Antibody variants against an Ectothiorhodospira oxidoreductase

The target is an oxidoreductase from Ectothiorhodospira, probably involved in sulfite reduction.

Target sequence: MRDDESLPPDGSLLFGYERFVANALFYSQRPGGLGVILQPEDSLEPILPWLGRLNLIGLHFPRVADGRHYSTARLLRTRHGYQGELRATGEVYRDQLDFMRRVGFNAFQLPESEDPQAVLNGVRSPRAYPDLQYDLLRTA

Starting antibody Fv, numbered sequentially along each chain: VH: QVQLVQSGAEVKKPGASVKVSCKAFGYTFTNYLIHWVRQAPGQGLEWVGWIIMLMDLIRYAQKFQGRVTMTRDTSISTAYMELSRLRSDDTAVYYCARNELFTEVSEIDYWGQGTMVTVSS VL: DIQMTQSPSSVSASVGDRVTIACQASQSISSSLNWYQQRPGKAPQLLIYKASTLQSGVPSRFSGSGSGTDFTLTINSLQPEDFATYYCQQSYSEYSTFGGGTKLEIK

This is the structural model for those sequences.
């Protein structure tokens, strides 16, 4: 796998959907946390075998009024029993969070416009390397 | 058949309020959001705002902030728009229109018949 | 707010003509642009969404193109029922806006 040659030996990594699906067996054998980010059009089927290994599933919202990942979140929690971190990213704002929690999200990455201080403190250059700790707001 | 049926025409004095209703038929109401769009006589379309039926999430055009309130009652599949402190330039046909929530595309696929609101002294 | 500028504001044409209507956004809206047709006394109807995808039931003589800031609605071989007003709408922002409209009249 060419991807192994460029990856650190340990630490938590967050991958895009296509890269994860293409290399999941190989990545699943790494120490540390493993995450994947889905776009609304991405199918769950290829990642279902890995739910027990996935520490983080990110669901990207391209628009405020895009409800497709509400359905995804419910399926992951109820039908498939995913217990790890389920993170909303993209166009996610404070007035959505209560509903998002009810459908199964437990972590939120707000856009820079919603939290200017996070821009000053936040991740400048997300990489295939570990720091999946970009969690600007977590409501309980 | 999909339908959006709006309340009847209204005539109001300046300073009053109007509340327009939009009752939905033939589809799952909570799978959609409702836009409100107005059109003054002989003029173009002007977006007023939208409300998501599932979670009561609302966005208003800046021009209407503080004067418009959008609500819904999911038990009767009905959306409402209330506009307060009416002026003569609020005279327009007010449309409700739906937009599917669970899709990539963000377009209005069905419109109500419109409600004429006339504001005259 | 994203400003949507339509041109021309009106156009006269004959049955069989090809007509092009332009819509320009004040900033990039990617492909999040819709076109609507409004006949006199009627509510608007969706023609095209996502810049270039025809709504079900819309004749193939209608087409849309563009991305970013510049968009075009084209009607090939104009028919009598096409005389109406056309509006573009950006759905990129959570605060939507419409163009000013283009009235298509019979010559």
């Amino acid at each position: 796998m060419r991807d192994d040659e460029s990856l650190p030996p340990d630490g938590s990594l967050l991958f895009g959907y296509e890269r994860f699906v293409a290399n999941a067996l190989f990545y699943s054998q790494r120490p540390g946390g493993l995450g994947v980010i889905l776009q609304p059009e991405d199918s769950l089927e290829p990642i279902l075998p890995w739910l027990g290994r996935l520490n983080l599933i990110g669901l990207h919202f391209p628009r405020v009024a895009d409800g497709r990942h509400y359905s995804t979140a419910r399926l992951l929690r109820t039908r498939h029993g995913y217990q790890g971190e389920l993170r909303a990213t993209g166009e996610v704002y404070r007035d959505q969070l209560d509903f998002m929690r009810r459908v199964g999200f437990n972590a939120f990455q707000l856009p820079e416009s919603e939290d200017p201080q996070a821009v000053l403190n936040g991740v400048r250059s997300p990489r295939a390397y570990p720091d999946l700790q970009y969690d600007l707001l977590r409501t309980a | 058949q999909v339908q959006l049926v709006q309340s009847g025409a209204e005539v109001k004095k300046p300073g009053a309020s109007v509340k327009v209703s939009c009752k939905a038929f033939g589809y799952t109401f909570t799978n959609y959001l409702i836009h409100w769009v107005r059109q003054a006589p002989g003029q173009g379309l002007e977006w007023v705002g939208w409300i998501i039926m599932l979670m009561d999430l609302i966005r208003y055009a800046q021009k209407f902030q503080g004067r418009v309130t959008m609500t819904r009652d999911t038990s009767i599949s009905t959306a409402y728009m209330e506009l307060s402190r009416l002026r003569s330039d609020d005279t327009a046909v007010y449309y409700c229109a739906r937009n599917e929530l669970f899709t990539e595309v963000s377009e209005i696929d069905y419109w109500g018949q419109g409600t004429m609101v006339t504001v005259s002294s | 707010d994203i400003q949507m500028t339509q041109s021309p504001s009106s156009v006269s044409a004959s049955v069989g003509d090809r007509v092009t209507i332009a819509c320009q956004a004040s900033q990039s809206i990617s492909s999040s642009l819709n076109w609507y047709q409004q006949r006199p006394g009627k509510a608007p109807q969706l023609l095209i969404y996502k810049a270039s995808t025809l709504q079900s039931g819309v004749p193939s003589r209608f087409s849309g193109s563009g991305s970013g800031t510049d968009f075009t609605l084209t009607i090939n071989s104009l028919q009598p029922e096409d005389f109406a007003t056309y509006y573009c709408q950006q759905s990129y922002s959570e605060y939507s806006t419409f163009g000013g409209g283009t009235k298509l009249e019979i010559k």

All structures and binding effects described here are computed predictions rather than measurements.

1. Light-chain E94→V is expected to hurt binding badly. In the starting design, this CDR-L3 glutamate only grazes target V64 and Y93. With valine, the antibody cannot be placed reliably on the target, and such slight original contacts do not explain why.

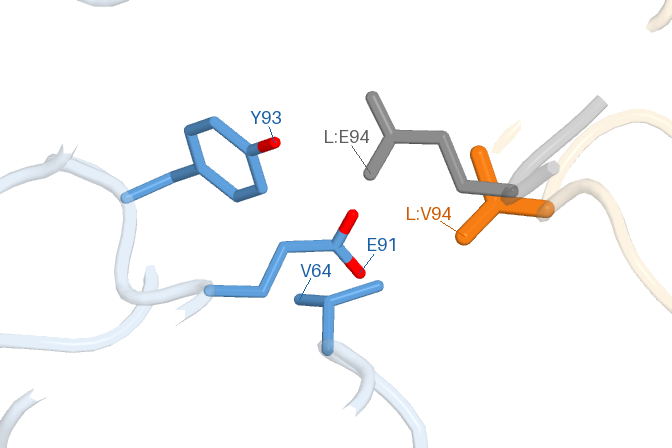
Light-chain E94→V beside target V64, E91 and Y93, with the old side chain in gray, the new one in orange and target residues in blue. These views use one predicted model apiece and draw its polar contacts as dashes; the text follows the consensus of the predictions, so the two can differ.

2. Heavy-chain L57→K/V105→W is predicted to be strongly deleterious. L57 in CDR-H2 rests against target D95 and Q96, while V105 in CDR-H3 brushes target R63. A lysine near an aspartate might look attractive, but the variant yields no dependable complex, and the two mutations cannot be judged separately.

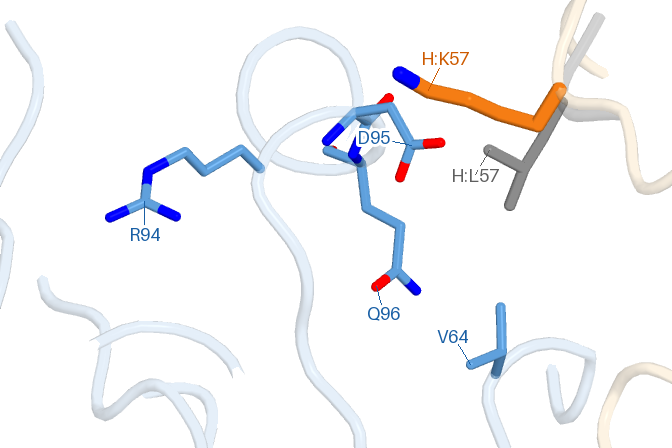
Heavy-chain L57→K, laid onto the parent's pose, with target V64, R94, D95 and Q96.

3. The heavy-chain M55→V variant is expected to be a much weaker binder. M55 in CDR-H2 lies against Y70 and F99, two aromatic residues on target helices. The variant has no well-defined pose; valine, short and branched, probably cannot reach the rings as a flexible methionine does.

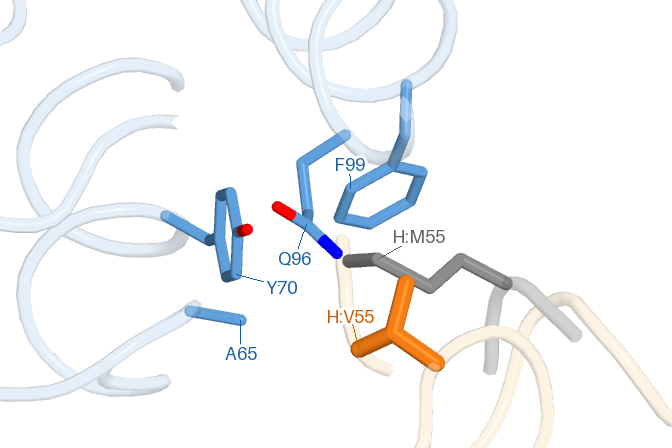
Heavy-chain M55→V with target A65, Y70, Q96 and F99.

4. Light-chain E94→D is predicted to be strongly beneficial. Where glutamate hardly met the target, aspartate fits against target R63 and V64 and hydrogen-bonds to the backbone of V64 and A65. Being one methylene shorter seems to place the carboxylate where this loop can use it, despite the like charge of target E91 nearby. This variant becomes the parent sequence.

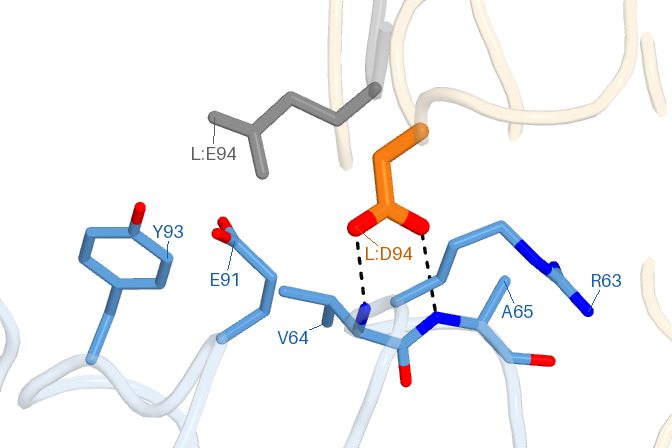
Light-chain E94→D with target R63, V64, A65, E91 and Y93.

5. Heavy-chain S106→Y is expected to hurt considerably. Either side chain at this CDR-H3 position only skims target R63. Elsewhere, the backbone of light-chain S91 gains a hydrogen bond to R63, but target V64 loses its packing with heavy-chain W50 and its hydrogen bond with light-chain D94. The bulky ring may disturb how the target loop sits.

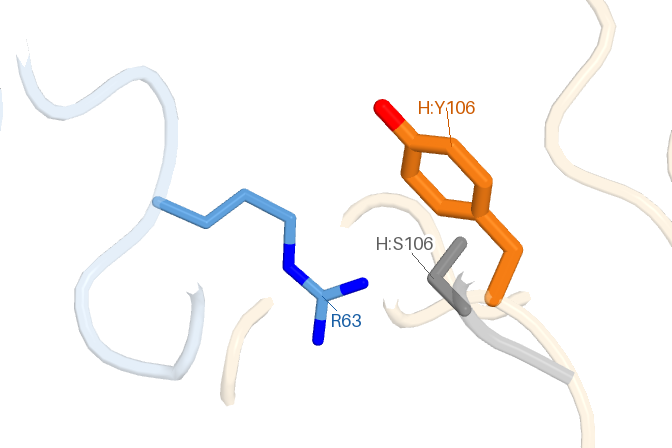
Heavy-chain S106→Y beside target R63.

6. Combining heavy-chain F102→S/light-chain Y92→F is predicted to be highly deleterious. F102 in CDR-H3 covers target G67, whereas Y92 in CDR-L3 has only marginal contact with target R63. No reliable complex emerges. Losing the ring over glycine is the likelier cause, though this pair does not isolate it.

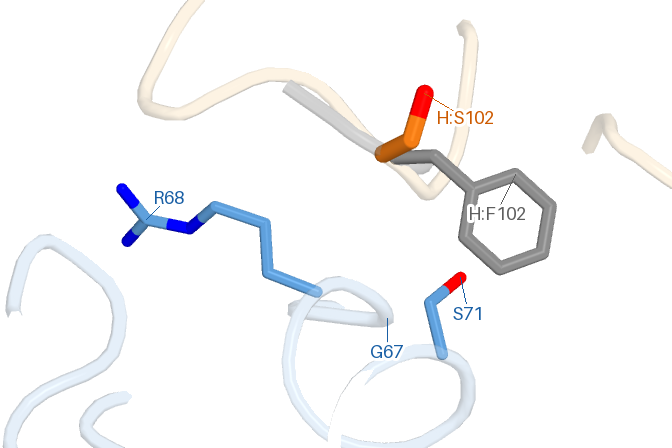
Heavy-chain F102→S with target G67, R68 and S71.

7. With heavy-chain L54→W, the antibody is expected to be a far weaker binder. The CDR-H2 leucine sits against target F99, and the variant finds no convincing placement. Tryptophan is also hydrophobic, so its size or shape is probably the difficulty.

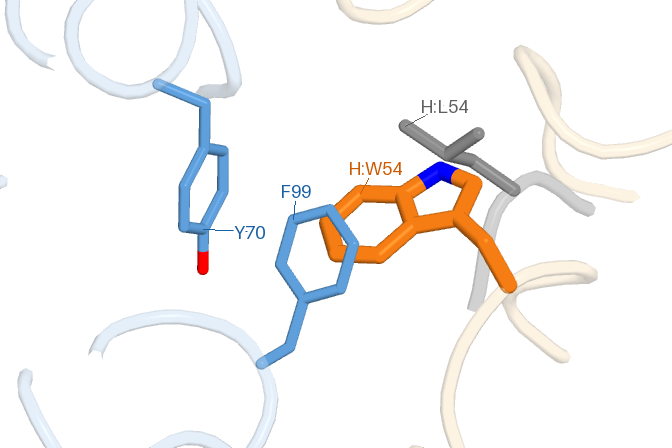
Heavy-chain L54→W with target Y70 and F99.

8. Heavy-chain W50→I/E100→D is expected to help. W50 in CDR-H2 packs against target V64 and A65; isoleucine only grazes A65, while heavy-chain I52 gains contact with V64. Neither acid at position 100 in CDR-H3 contacts the target steadily. Less bulk at 50 may let the loop settle against I52, but neither mutation can be credited alone. Both enter the parent sequence.

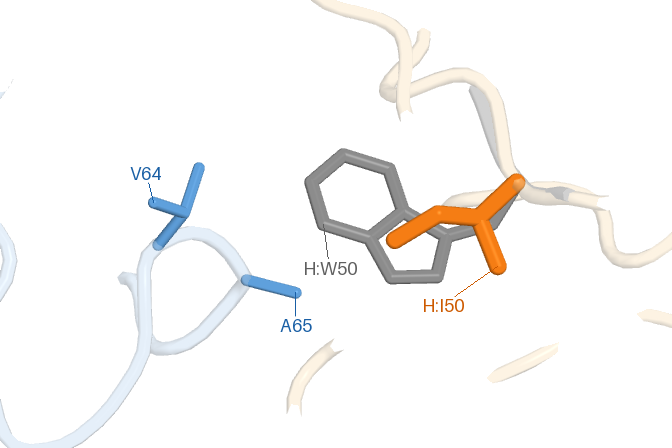
Heavy-chain W50→I with target V64 and A65.

9. Heavy-chain T103→E is predicted to be neutral. This CDR-H3 threonine lightly touches target R63, D66 and R68. Glutamate merely brushes R68 and forms no salt bridge, which suggests a peripheral position. The parent sequence keeps threonine.

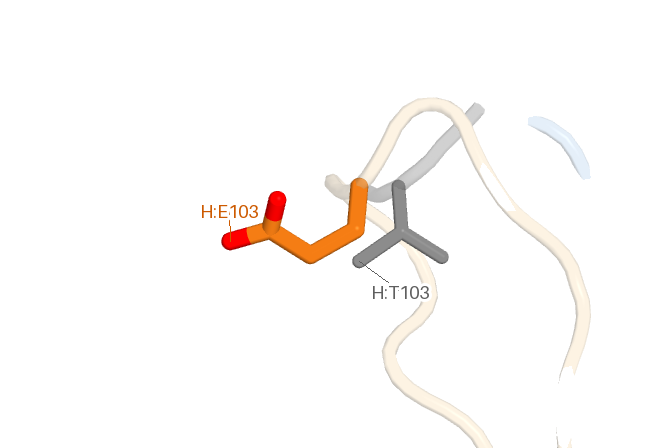
Heavy-chain T103→E, with no target residue near enough to draw.

10. Heavy-chain F102→L is expected to hurt greatly. Phenylalanine lies across both G67 and R68 in a target helix, whereas leucine retains only G67. A broad, flat ring apparently covers this surface in a way that a branched aliphatic side chain cannot.

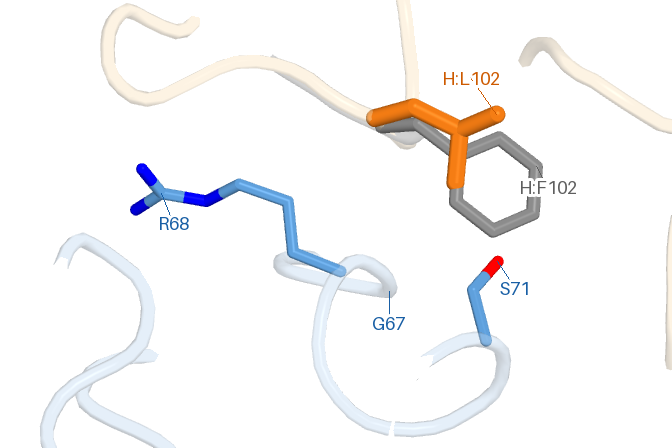
Heavy-chain F102→L with target G67, R68 and S71.

11. The heavy-chain F102→Q/E104→L variant is expected to be a much weaker binder. It gives up the ring over target G67 and R68, along with a CDR-H3 glutamate that leans on R68 and hydrogen-bonds through its backbone to target R63. Its pose is too uncertain to read, and the share due to E104→L is unknown.

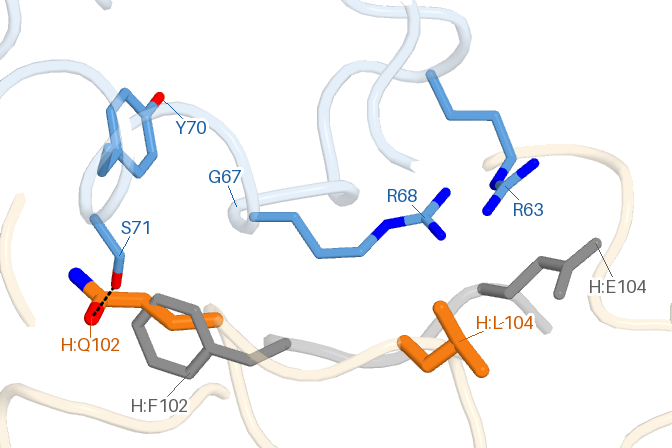
Heavy-chain F102→Q/E104→L with target R63, G67, R68, Y70 and S71.

12. Heavy-chain L54→R/light-chain D94→E is predicted to be severely deleterious. One mutation puts a charge where leucine met target F99; the other lengthens the acid that bonded to the backbone of target V64 and A65. Either could account for the absence of a trustworthy complex.

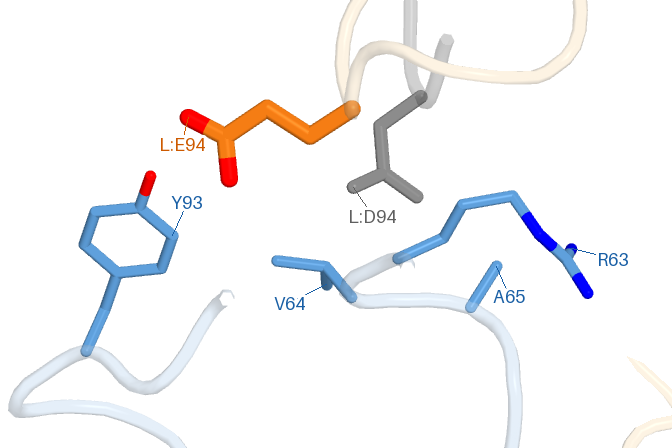
Light-chain D94→E with target R63, V64, A65 and Y93.

13. Heavy-chain M55→E is expected to hurt badly. A carboxylate replaces the methionine lying against target Y70 and F99, and no clear binding mode remains. Together with the valine variant, this suggests that the site needs both reach and nonpolar character.

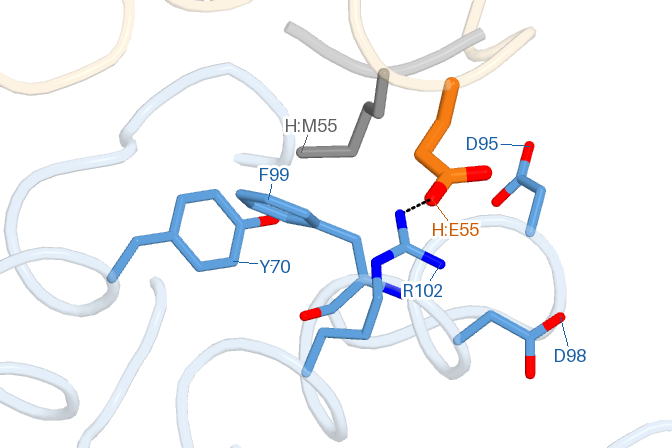
Heavy-chain M55→E with target Y70, D95, D98, F99 and R102.

14. Heavy-chain L101→D is predicted to be strongly deleterious. L101 in CDR-H3 nestles against target A65 and G67 and shares a backbone-to-backbone hydrogen bond with G67. The variant cannot be positioned with confidence. Aspartate probably sacrifices the packing that supports this bond, and may be repelled by target D66.

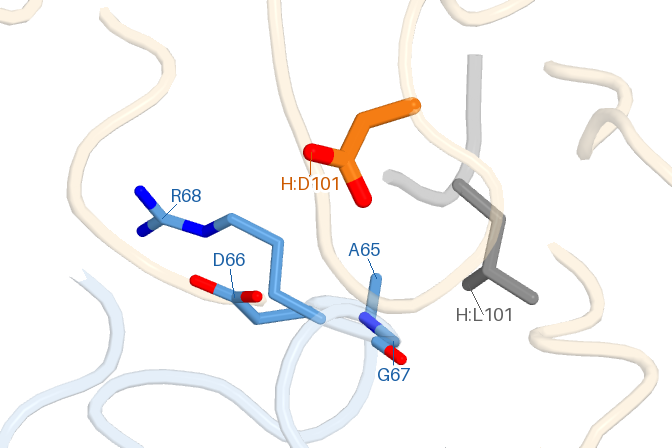
Heavy-chain L101→D, laid onto the parent's pose, with target A65, D66, G67 and R68.

15. With heavy-chain F102→E, the antibody is expected to be a far weaker binder. Glutamate trades the packing on target G67 and R68 for a hydrogen bond to S71 and a salt bridge with R74. Meanwhile, heavy-chain I52 and L101 lose their packing with target V64 and A65, respectively. The new polar contacts apparently do not repay the lost nonpolar ones.

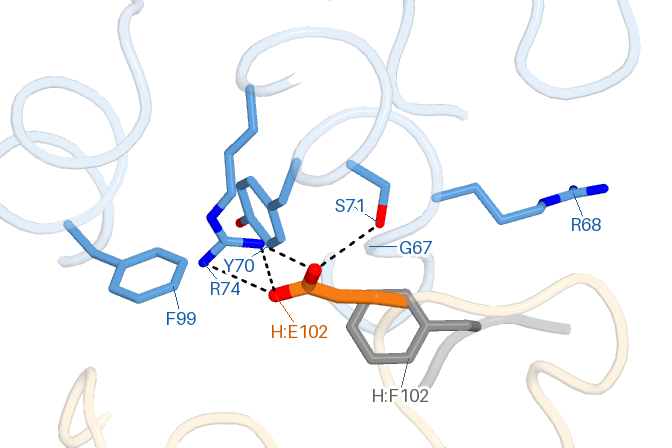
Heavy-chain F102→E with target G67, R68, S71 and R74.

16. Light-chain D94→E, on its own, is expected to hurt greatly. Glutamate still rests on target V64 but lacks aspartate's packing on R63 and its hydrogen bonds to the V64 and A65 backbone. Heavy-chain I52 and R59 also lose their packing with V64. This mirrors variant 4 and points to side-chain length, since the charge is unchanged.

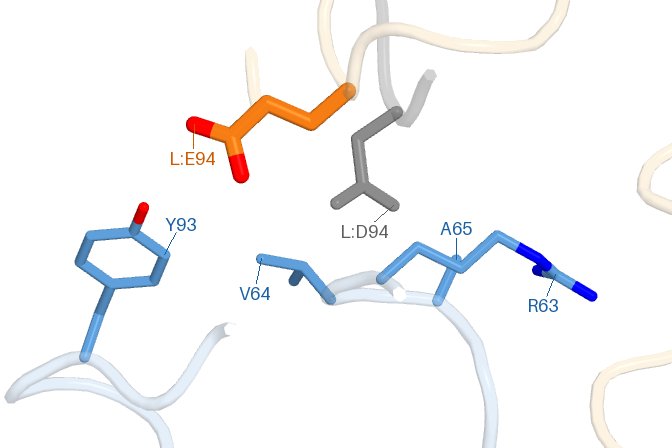
Light-chain D94→E with target R63, V64, A65 and Y93.

The best design overall is variant 8, carrying light-chain E94→D and heavy-chain W50→I/E100→D. Its interface is modelled with confidence, and it is expected to be a much stronger binder than the starting design.

Final sequence: VH: QVQLVQSGAEVKKPGASVKVSCKAFGYTFTNYLIHWVRQAPGQGLEWVGIIIMLMDLIRYAQKFQGRVTMTRDTSISTAYMELSRLRSDDTAVYYCARNDLFTEVSEIDYWGQGTMVTVSS VL: DIQMTQSPSSVSASVGDRVTIACQASQSISSSLNWYQQRPGKAPQLLIYKASTLQSGVPSRFSGSGSGTDFTLTINSLQPEDFATYYCQQSYSDYSTFGGGTKLEIK

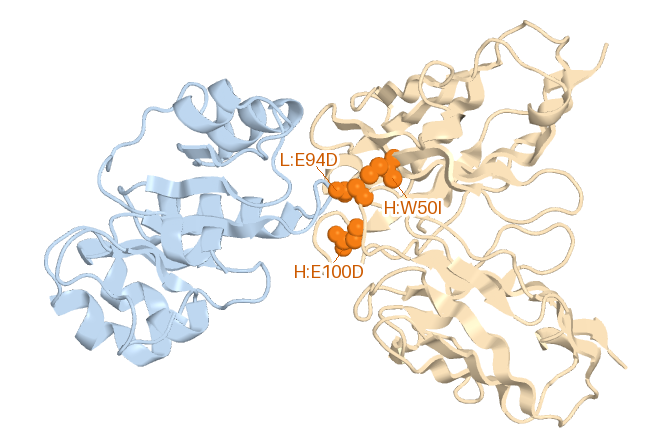
The final complex, with the target in pale blue, the antibody in pale orange and side chains that differ from the start as orange spheres.

The predictions favor a binder that closely follows the target from R63 to R68. The clearest preference is for aspartate at light-chain 94, whose short acidic side chain bonds to the backbone of target V64 and A65. Heavy-chain L33 and I52 add nonpolar packing on this loop, while heavy-chain E104 and S106 hydrogen-bond to target R63. Leucine is favored at heavy-chain 101, against target A65 and G67, and phenylalanine at 102, across G67 and R68. Heavy-chain I50 and D100 are supported only as a pair.

At target Y70 and F99, the predictions favor medium-sized nonpolar side chains: leucine at heavy-chain 54 and methionine at 55. Alongside them, heavy-chain L57 lies against target V64, D95 and Q96, and heavy-chain R59 forms a salt bridge with D95.

The changes to avoid, by these predictions, are acids at heavy-chain 55, 101 or 102, large rings at heavy-chain 54 or 106, a shorter side chain at heavy-chain 55, loss of the ring at heavy-chain 102, and a longer acid at light-chain 94.